# Designing a nanobody against ribosomal protein uL24

A lone tyrosine, set in a strand between an isoleucine and a threonine, marks this site on large ribosomal subunit protein uL24 from Beijerinckia indica subsp. indica. Every structure and binding effect described here is inferred by computation, not observed.

Target: MAAKIKKGDKVVVLAGRDKGRSGEVLQVLPKEDRALVRGINLVKRHQRQTAKQEAGIYTKEATIHLSNLALADPKDGKATRVGFKILEDGRKVRFAKHSGDVIDG

Starting nanobody: QVQLVESGGGLVQAGGSLRLSCAASGRTISDYSVAWFRQAPGKEREFVAAVDSIRNTLYADSVKGRFTISRDNAKNTVFLQMNSLKPEDTAVYYCAARWSGGWSTLGREYDYWGQGTQVTVSS

A model of the two together, with the target as the first chain:
Amino acid sequence: MAAKIKKGDKVVVLAGRDKGRSGEVLQVLPKEDRALVRGINLVKRHQRQTAKQEAGIYTKEATIHLSNLALADPKDGKATRVGFKILEDGRKVRFAKHSGDVIDG
Amino acid sequence: QVQLVESGGGLVQAGGSLRLSCAASGRTISDYSVAWFRQAPGKEREFVAAVDSIRNTLYADSVKGRFTISRDNAKNTVFLQMNSLKPEDTAVYYCAARWSGGWSTLGREYDYWGQGTQVTVSS
Repeated sequence: MAAKIKKGDKVVVLAGRDKGRSGEVLQVLPKEDRALVRGINLVKRHQRQTAKQEAGIYTKEATIHLSNLALADPKDGKATRVGFKILEDGRKVRFAKHSGDVIDG
Repeated sequence: QVQLVESGGGLVQAGGSLRLSCAASGRTISDYSVAWFRQAPGKEREFVAAVDSIRNTLYADSVKGRFTISRDNAKNTVFLQMNSLKPEDTAVYYCAARWSGGWSTLGREYDYWGQGTQVTVSS
């Protein structure tokens, strides 16, 4: 639970054509172990002209497997493993093991 | 939440240059795709240029080689350098930002729009 990547997290790509790039998680698809990450795994699509839509071209994020992502350390943006700690107010939060900084707040 | 404000438009003679700026506020736009569109009186809005979140660029054929889009993420600003201007470049130029990190030639794909800046190129 605490170590899992969530929507809104900043992540670093660990492998593939976007290795080393970062982006915000737009959506997690937990049944498939995949996510959409802003700016990552961009694929080209063609919009055909229809009665409702003009023709055009665009790129959009395709899903990427969660095993290819790591959370980005809030301090330096590098890939980090996560730990868990309890704050003074009793909340359990994720922290970046690389820097020690809290990820959830 | 993102506000875009264009500036740098004006009147210029054919063959001249202008540099348009699109300043963003409310959010950092470094992860967004940003594009310029333009609309001349009586015509449909058309795509001009885009820069995606990883700095890939795309240009309309009519401006290739004359216009350069760039981004300065530290200033939260996107620029359009317009060289060798022609009378047919006369239009209101709009900056737009897309929540996705990828570019699009389709205006409907852009979520935030500026109010536009007028560029007039005289003969």

Residues are numbered sequentially along each chain, without an antibody numbering scheme. All mutations are in the binder, and each candidate is built from the current lead and compared with it.

## 1. L106Y

Is L106Y predicted to improve on the current lead? No, it is a step backward. Leu106, in CDR3, rests against target Gln47, Glu54 and Gly56. With tyrosine there the binder cannot be placed reliably, perhaps because the ring is too large.

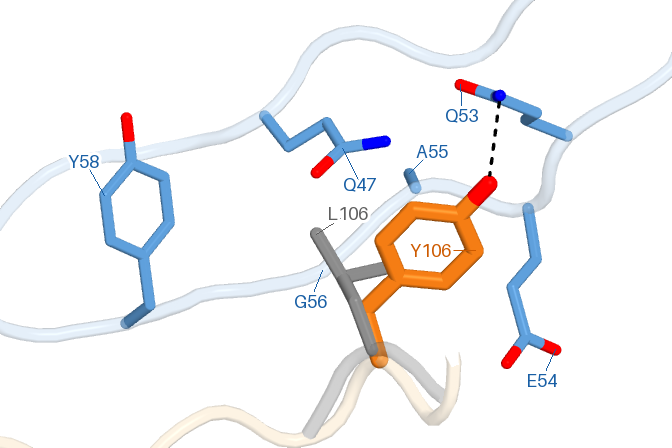
L106Y beside target Gln47, Glu54 and Gly56, with the old side chain gray, the new one orange and target residues blue. Dashes in these pictures mark polar contacts in a single prediction; only those that persist from model to model count as bonds in the text.

## 2. I54L and R98G

What happens to predicted binding with I54L and R98G? It probably deteriorates. CDR2's Ile54 lies against target Arg21, while CDR3's Arg98 hydrogen-bonds to the backbone of target Thr59. Glycine has no side chain to make that bond, but the candidate's pose is uncertain and either mutation could be responsible.

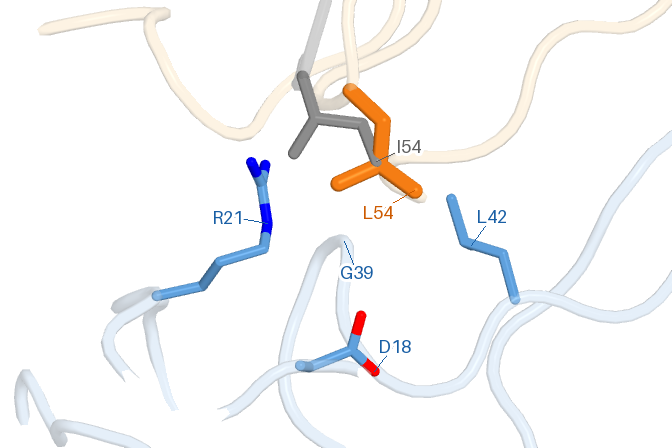
I54L near target Asp18, Arg21, Gly39 and Leu42.

## 3. I54M

Does I54M lose or gain predicted affinity? Neither. Methionine leans on target Arg21 as isoleucine does, suggesting that either nonpolar side chain serves. Ile54 stays.

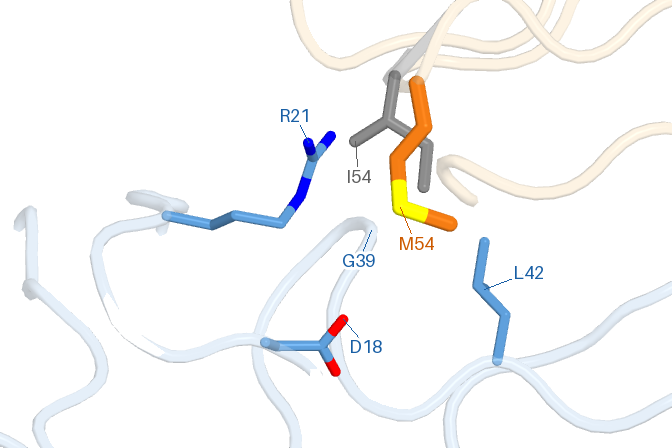
I54M with target Arg21 and Leu42.

## 4. G102L

Would G102L be an improvement in the predictions? No, it is a large step backward, with no dependable pose. CDR3's Gly102 only grazes target Leu42, Thr59 and Glu61. Leucine may crowd them, or the loop may need a backbone bend that glycine makes easy.

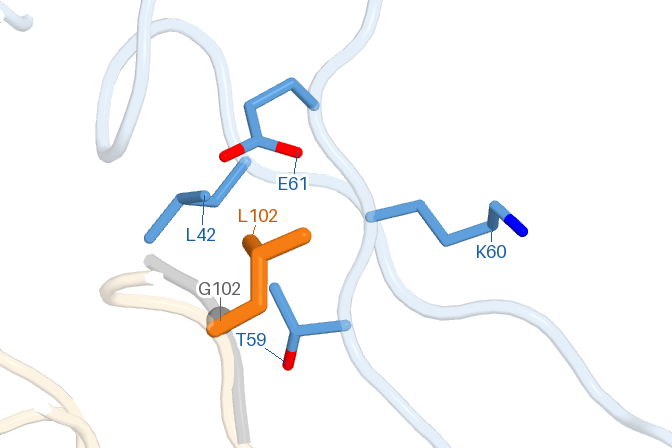
G102L beside target Leu42, Thr59 and Glu61.

## 5. R98Y and S104I

How does computed binding respond to R98Y and S104I? It probably deteriorates sharply. In the current lead, Arg98 bonds to the backbone of target Thr59, and CDR3's small Ser104 sits against target Tyr58. The candidate gives up arginine's flexible reach and adds bulk beside the ring, and no clear pose emerges.

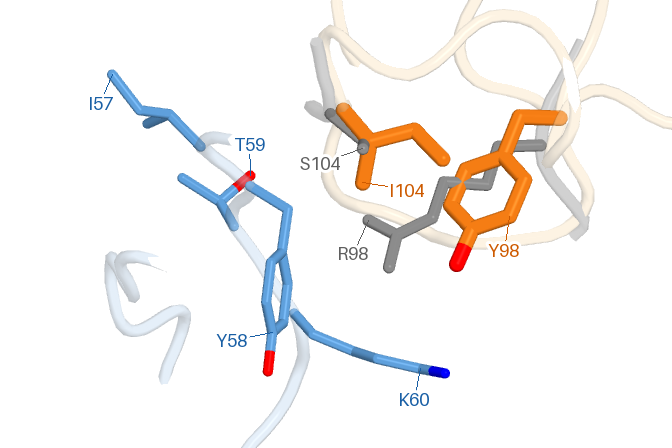
R98Y and S104I along target Ile57 to Lys60.

## 6. R98I and S104I

Is affinity expected to rise or fall with R98I and S104I? It falls steeply, and the binder's placement is uncertain. Isoleucine's side chain cannot replace Arg98's hydrogen bond to target Thr59, though crowding at position 104 could matter too.

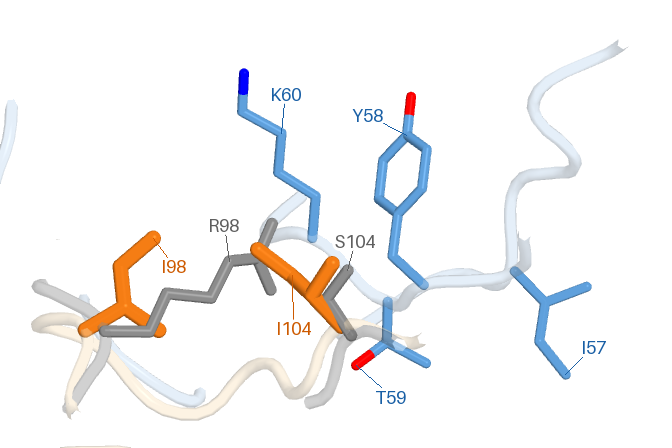
R98I and S104I overlaid on the earlier design's pose, near target Tyr58 and Thr59.

## 7. R98H and S104V

Are R98H and S104V predicted to beat the current lead? No, they fall far behind, without a trustworthy pose. Histidine can donate a hydrogen bond but may not reach target Thr59, and valine is still bulkier than serine beside target Tyr58. The two effects cannot be separated.

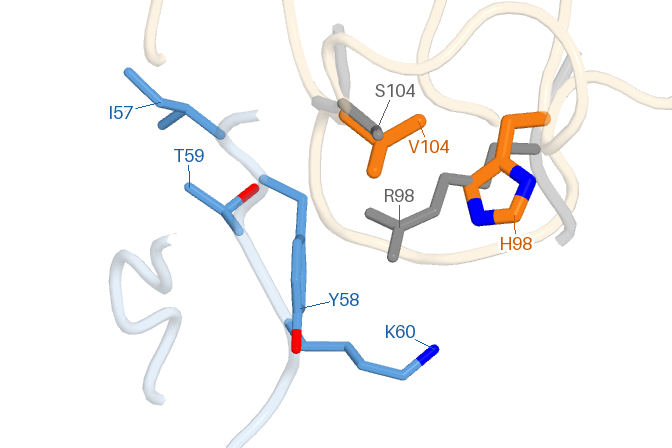
R98H and S104V beside target Tyr58 and Thr59.

## 8. G102M

What does G102M do to modelled binding? It probably weakens it greatly, leaving the pose unresolved. Methionine is unbranched and flexible, yet it fares like leucine, suggesting that this spot by target Leu42 and Thr59 has little room for a large side chain.

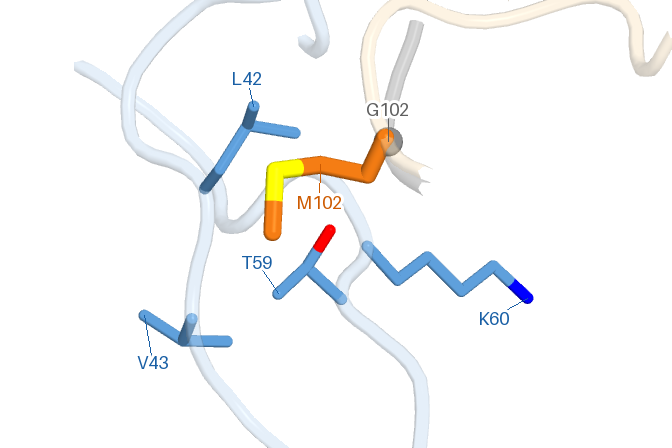
G102M overlaid on the earlier design's pose, near target Leu42 and Thr59.

## 9. W99D and G101Y

Do W99D and G101Y bring a predicted loss or gain in affinity? A heavy loss. In CDR3, Trp99 lies against target Arg38 and bonds to it through its backbone, while Gly101's backbone bonds to target Glu61. Aspartate could in principle pair with arginine, but no convincing pose appears. Losing the broad tryptophan ring, restricting the glycine, or both may be the cause.

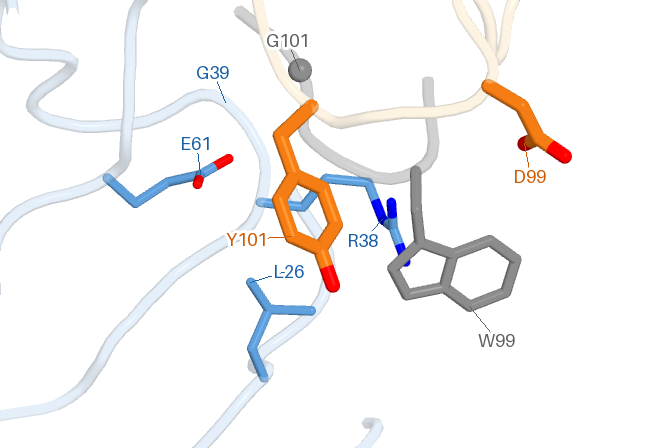
W99D and G101Y near target Arg38 and Glu61.

## 10. S100T and E109Q

Do S100T and E109Q count as a predicted improvement? Yes. Both are in CDR3. Ser100 hydrogen-bonds to target Glu61, whereas threonine only brushes Glu61 and Arg38. Glu109 has no lasting target contact, but glutamine settles against target Tyr58. A neutral amide may suit the ring better than a negative charge, although neither mutation is tested alone. Both carry forward into the new lead.

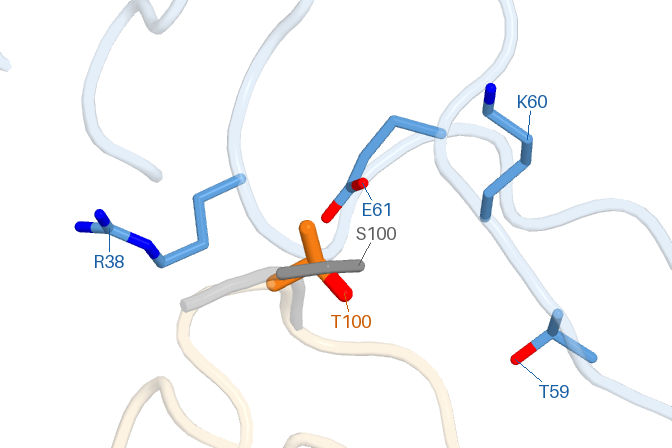
S100T near target Arg38 and Glu61.

## 11. S53L

What becomes of predicted binding when the binder carries S53L? It probably improves. CDR2's Ser53 just skims target Gly39, and leucine only skims Gly39 and Arg38, so the benefit seems indirect.

Binder Asp31 and Tyr32 stop packing against target Arg38, and Asp31's backbone hydrogen-bonds to it instead. Binder Thr100 now meets target Leu26, and Gly102 pairs backbone to backbone with target Thr59. Leucine may help seat the neighboring loops. This candidate becomes the current lead.

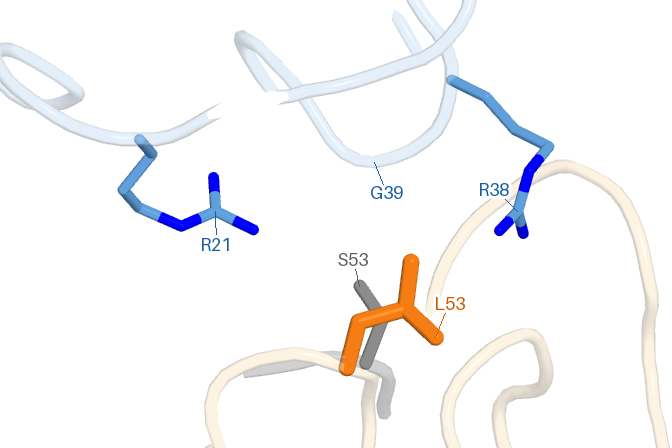
S53L near target Arg21, Arg38 and Gly39.

## 12. S104T and L106V

Is affinity predicted to go up or down with S104T and L106V? Far down. Thr104 keeps serine's contact with target Tyr58 and adds a hydrogen bond to the backbone of target Ile57. The shorter Val106 keeps target Glu54 and Tyr58 but loses Gln47 and Gly56.

Elsewhere, binder Asp52 meets target Leu42, and Arg108 forms a salt bridge with target Glu54. However, Arg98, Thr100 and Gly101 let go of target Thr59, Leu26 and Glu61, respectively. The new contacts apparently cannot make up for this loosening of CDR3.

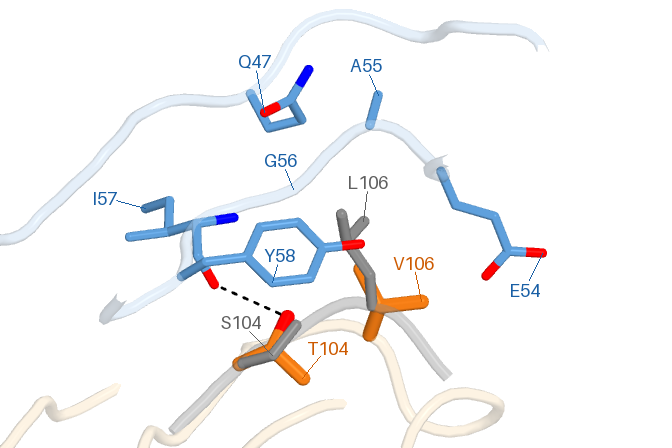
S104T and L106V with target Gln47 and Glu54 to Tyr58.

## 13. R108K

Does R108K come out ahead in the predictions? No, it is roughly equal. CDR3's Arg108 rests on target Gln53, while lysine hydrogen-bonds to the backbone of target Lys52. One long, positive side chain seems to stand in for the other along this target loop. Arg108 stays.

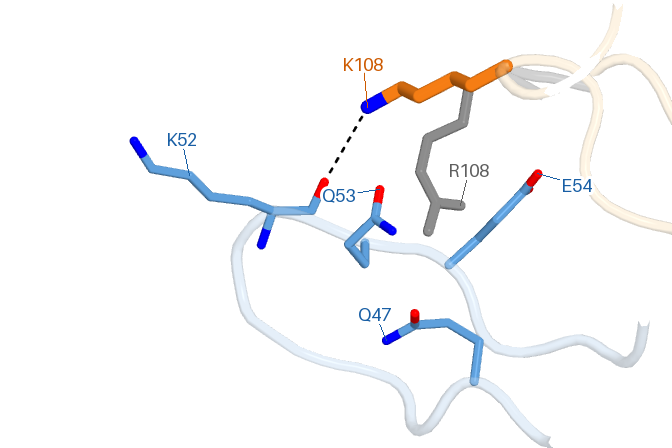
R108K near target Lys52, Gln53 and Glu54.

## 14. R98N and L106N

What is the expected effect of R98N and L106N on binding? It probably deteriorates badly, and the pose becomes unreliable. Asparagine may be too short to replace Arg98's bond to target Thr59, and too polar to replace Leu106 against target Gln47, Glu54, Gly56 and Tyr58.

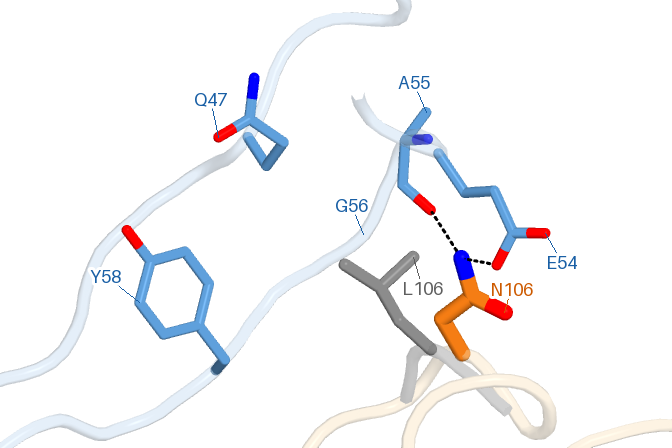
L106N beside target Gln47, Glu54, Gly56 and Tyr58.

## 15. G102M

Made in the current lead, does G102M lose or gain computed affinity? It loses a great deal, again without a settled pose. Gly102 now hydrogen-bonds through its backbone to target Thr59, a close approach that methionine plausibly obstructs.

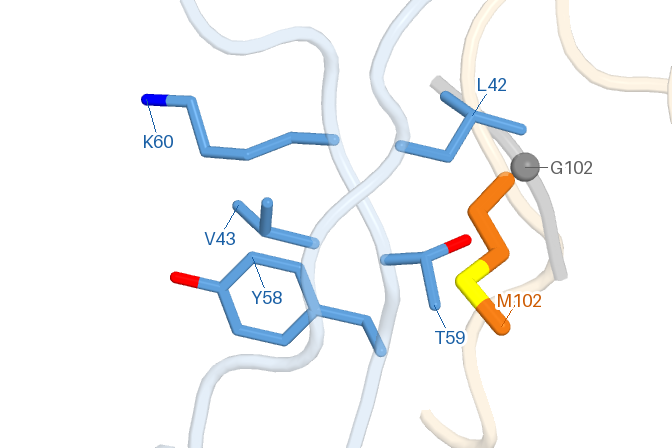
G102M overlaid on the earlier design's pose, near target Leu42, Tyr58 and Thr59.

## 16. L106P and R108K

Are L106P and R108K predicted to be an advance? No, a major step backward. Proline keeps target Glu54, Gly56 and Tyr58 but loses Gln47, and Lys108 gives up target Gln53 for a glancing touch on Glu54. Binder Thr100 leaves target Leu26, Gly102 loses its backbone pairing with target Thr59, and Trp103 comes off target Tyr58. Since R108K alone changes little, the short, rigid proline is the likelier cause.

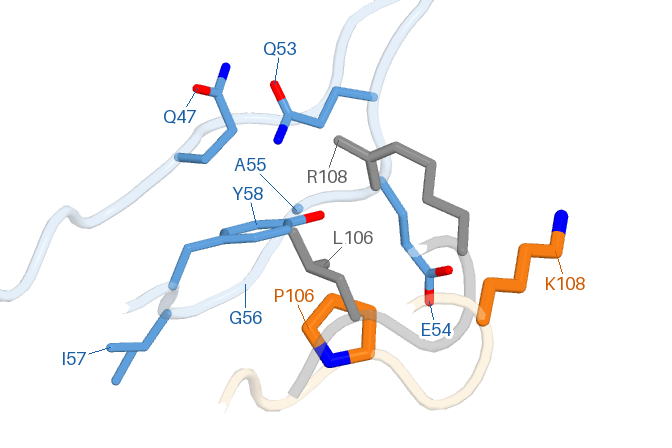
L106P and R108K near target Gln47, Gln53, Glu54 and Tyr58.

## What does this target want from a binder?

The best design is candidate 11, carrying S53L, S100T and E109Q. It is predicted to bind far better than the start, with moderate confidence in its modelled interface.

Final nanobody: QVQLVESGGGLVQAGGSLRLSCAASGRTISDYSVAWFRQAPGKEREFVAAVDLIRNTLYADSVKGRFTISRDNAKNTVFLQMNSLKPEDTAVYYCAARWTGGWSTLGRQYDYWGQGTQVTVSS

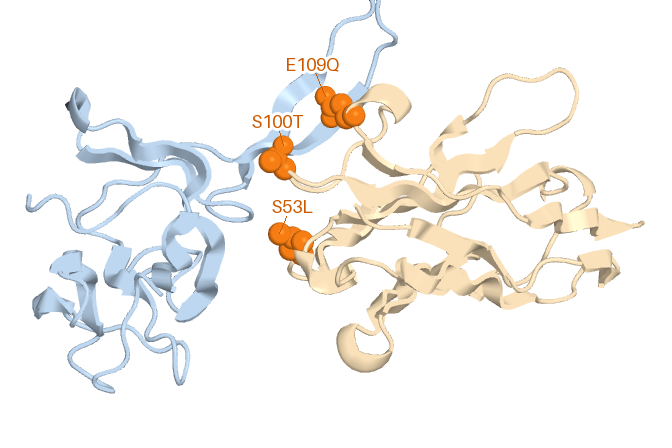
The final complex, with the target pale blue, the binder pale orange and side chains that differ from the start as orange spheres.

The predictions favor a CDR3 laid along the target strand from Ile57 to Glu61. Binder Gly102, Trp103 and Thr105 pair with its backbone, Gly101 bonds to target Glu61, and the long Arg98 reaches the backbone of target Thr59. Target Tyr58 is surrounded by the binder's aromatic Trp103, small Ser104, nonpolar Leu106 and neutral Gln109.

Nearby, the predictions favor binder Asp31 in a salt bridge with target Arg38, Trp99 and Thr100 against that same arginine, and leucine at binder position 53. They tolerate isoleucine or methionine at binder position 54, and arginine or lysine at 108.

They disfavor a large side chain at binder position 102 and tyrosine at 106. Shortening Leu106 or replacing Arg98, Trp99, Gly101 or Ser104 also looks risky, though those mutations are only tested in pairs.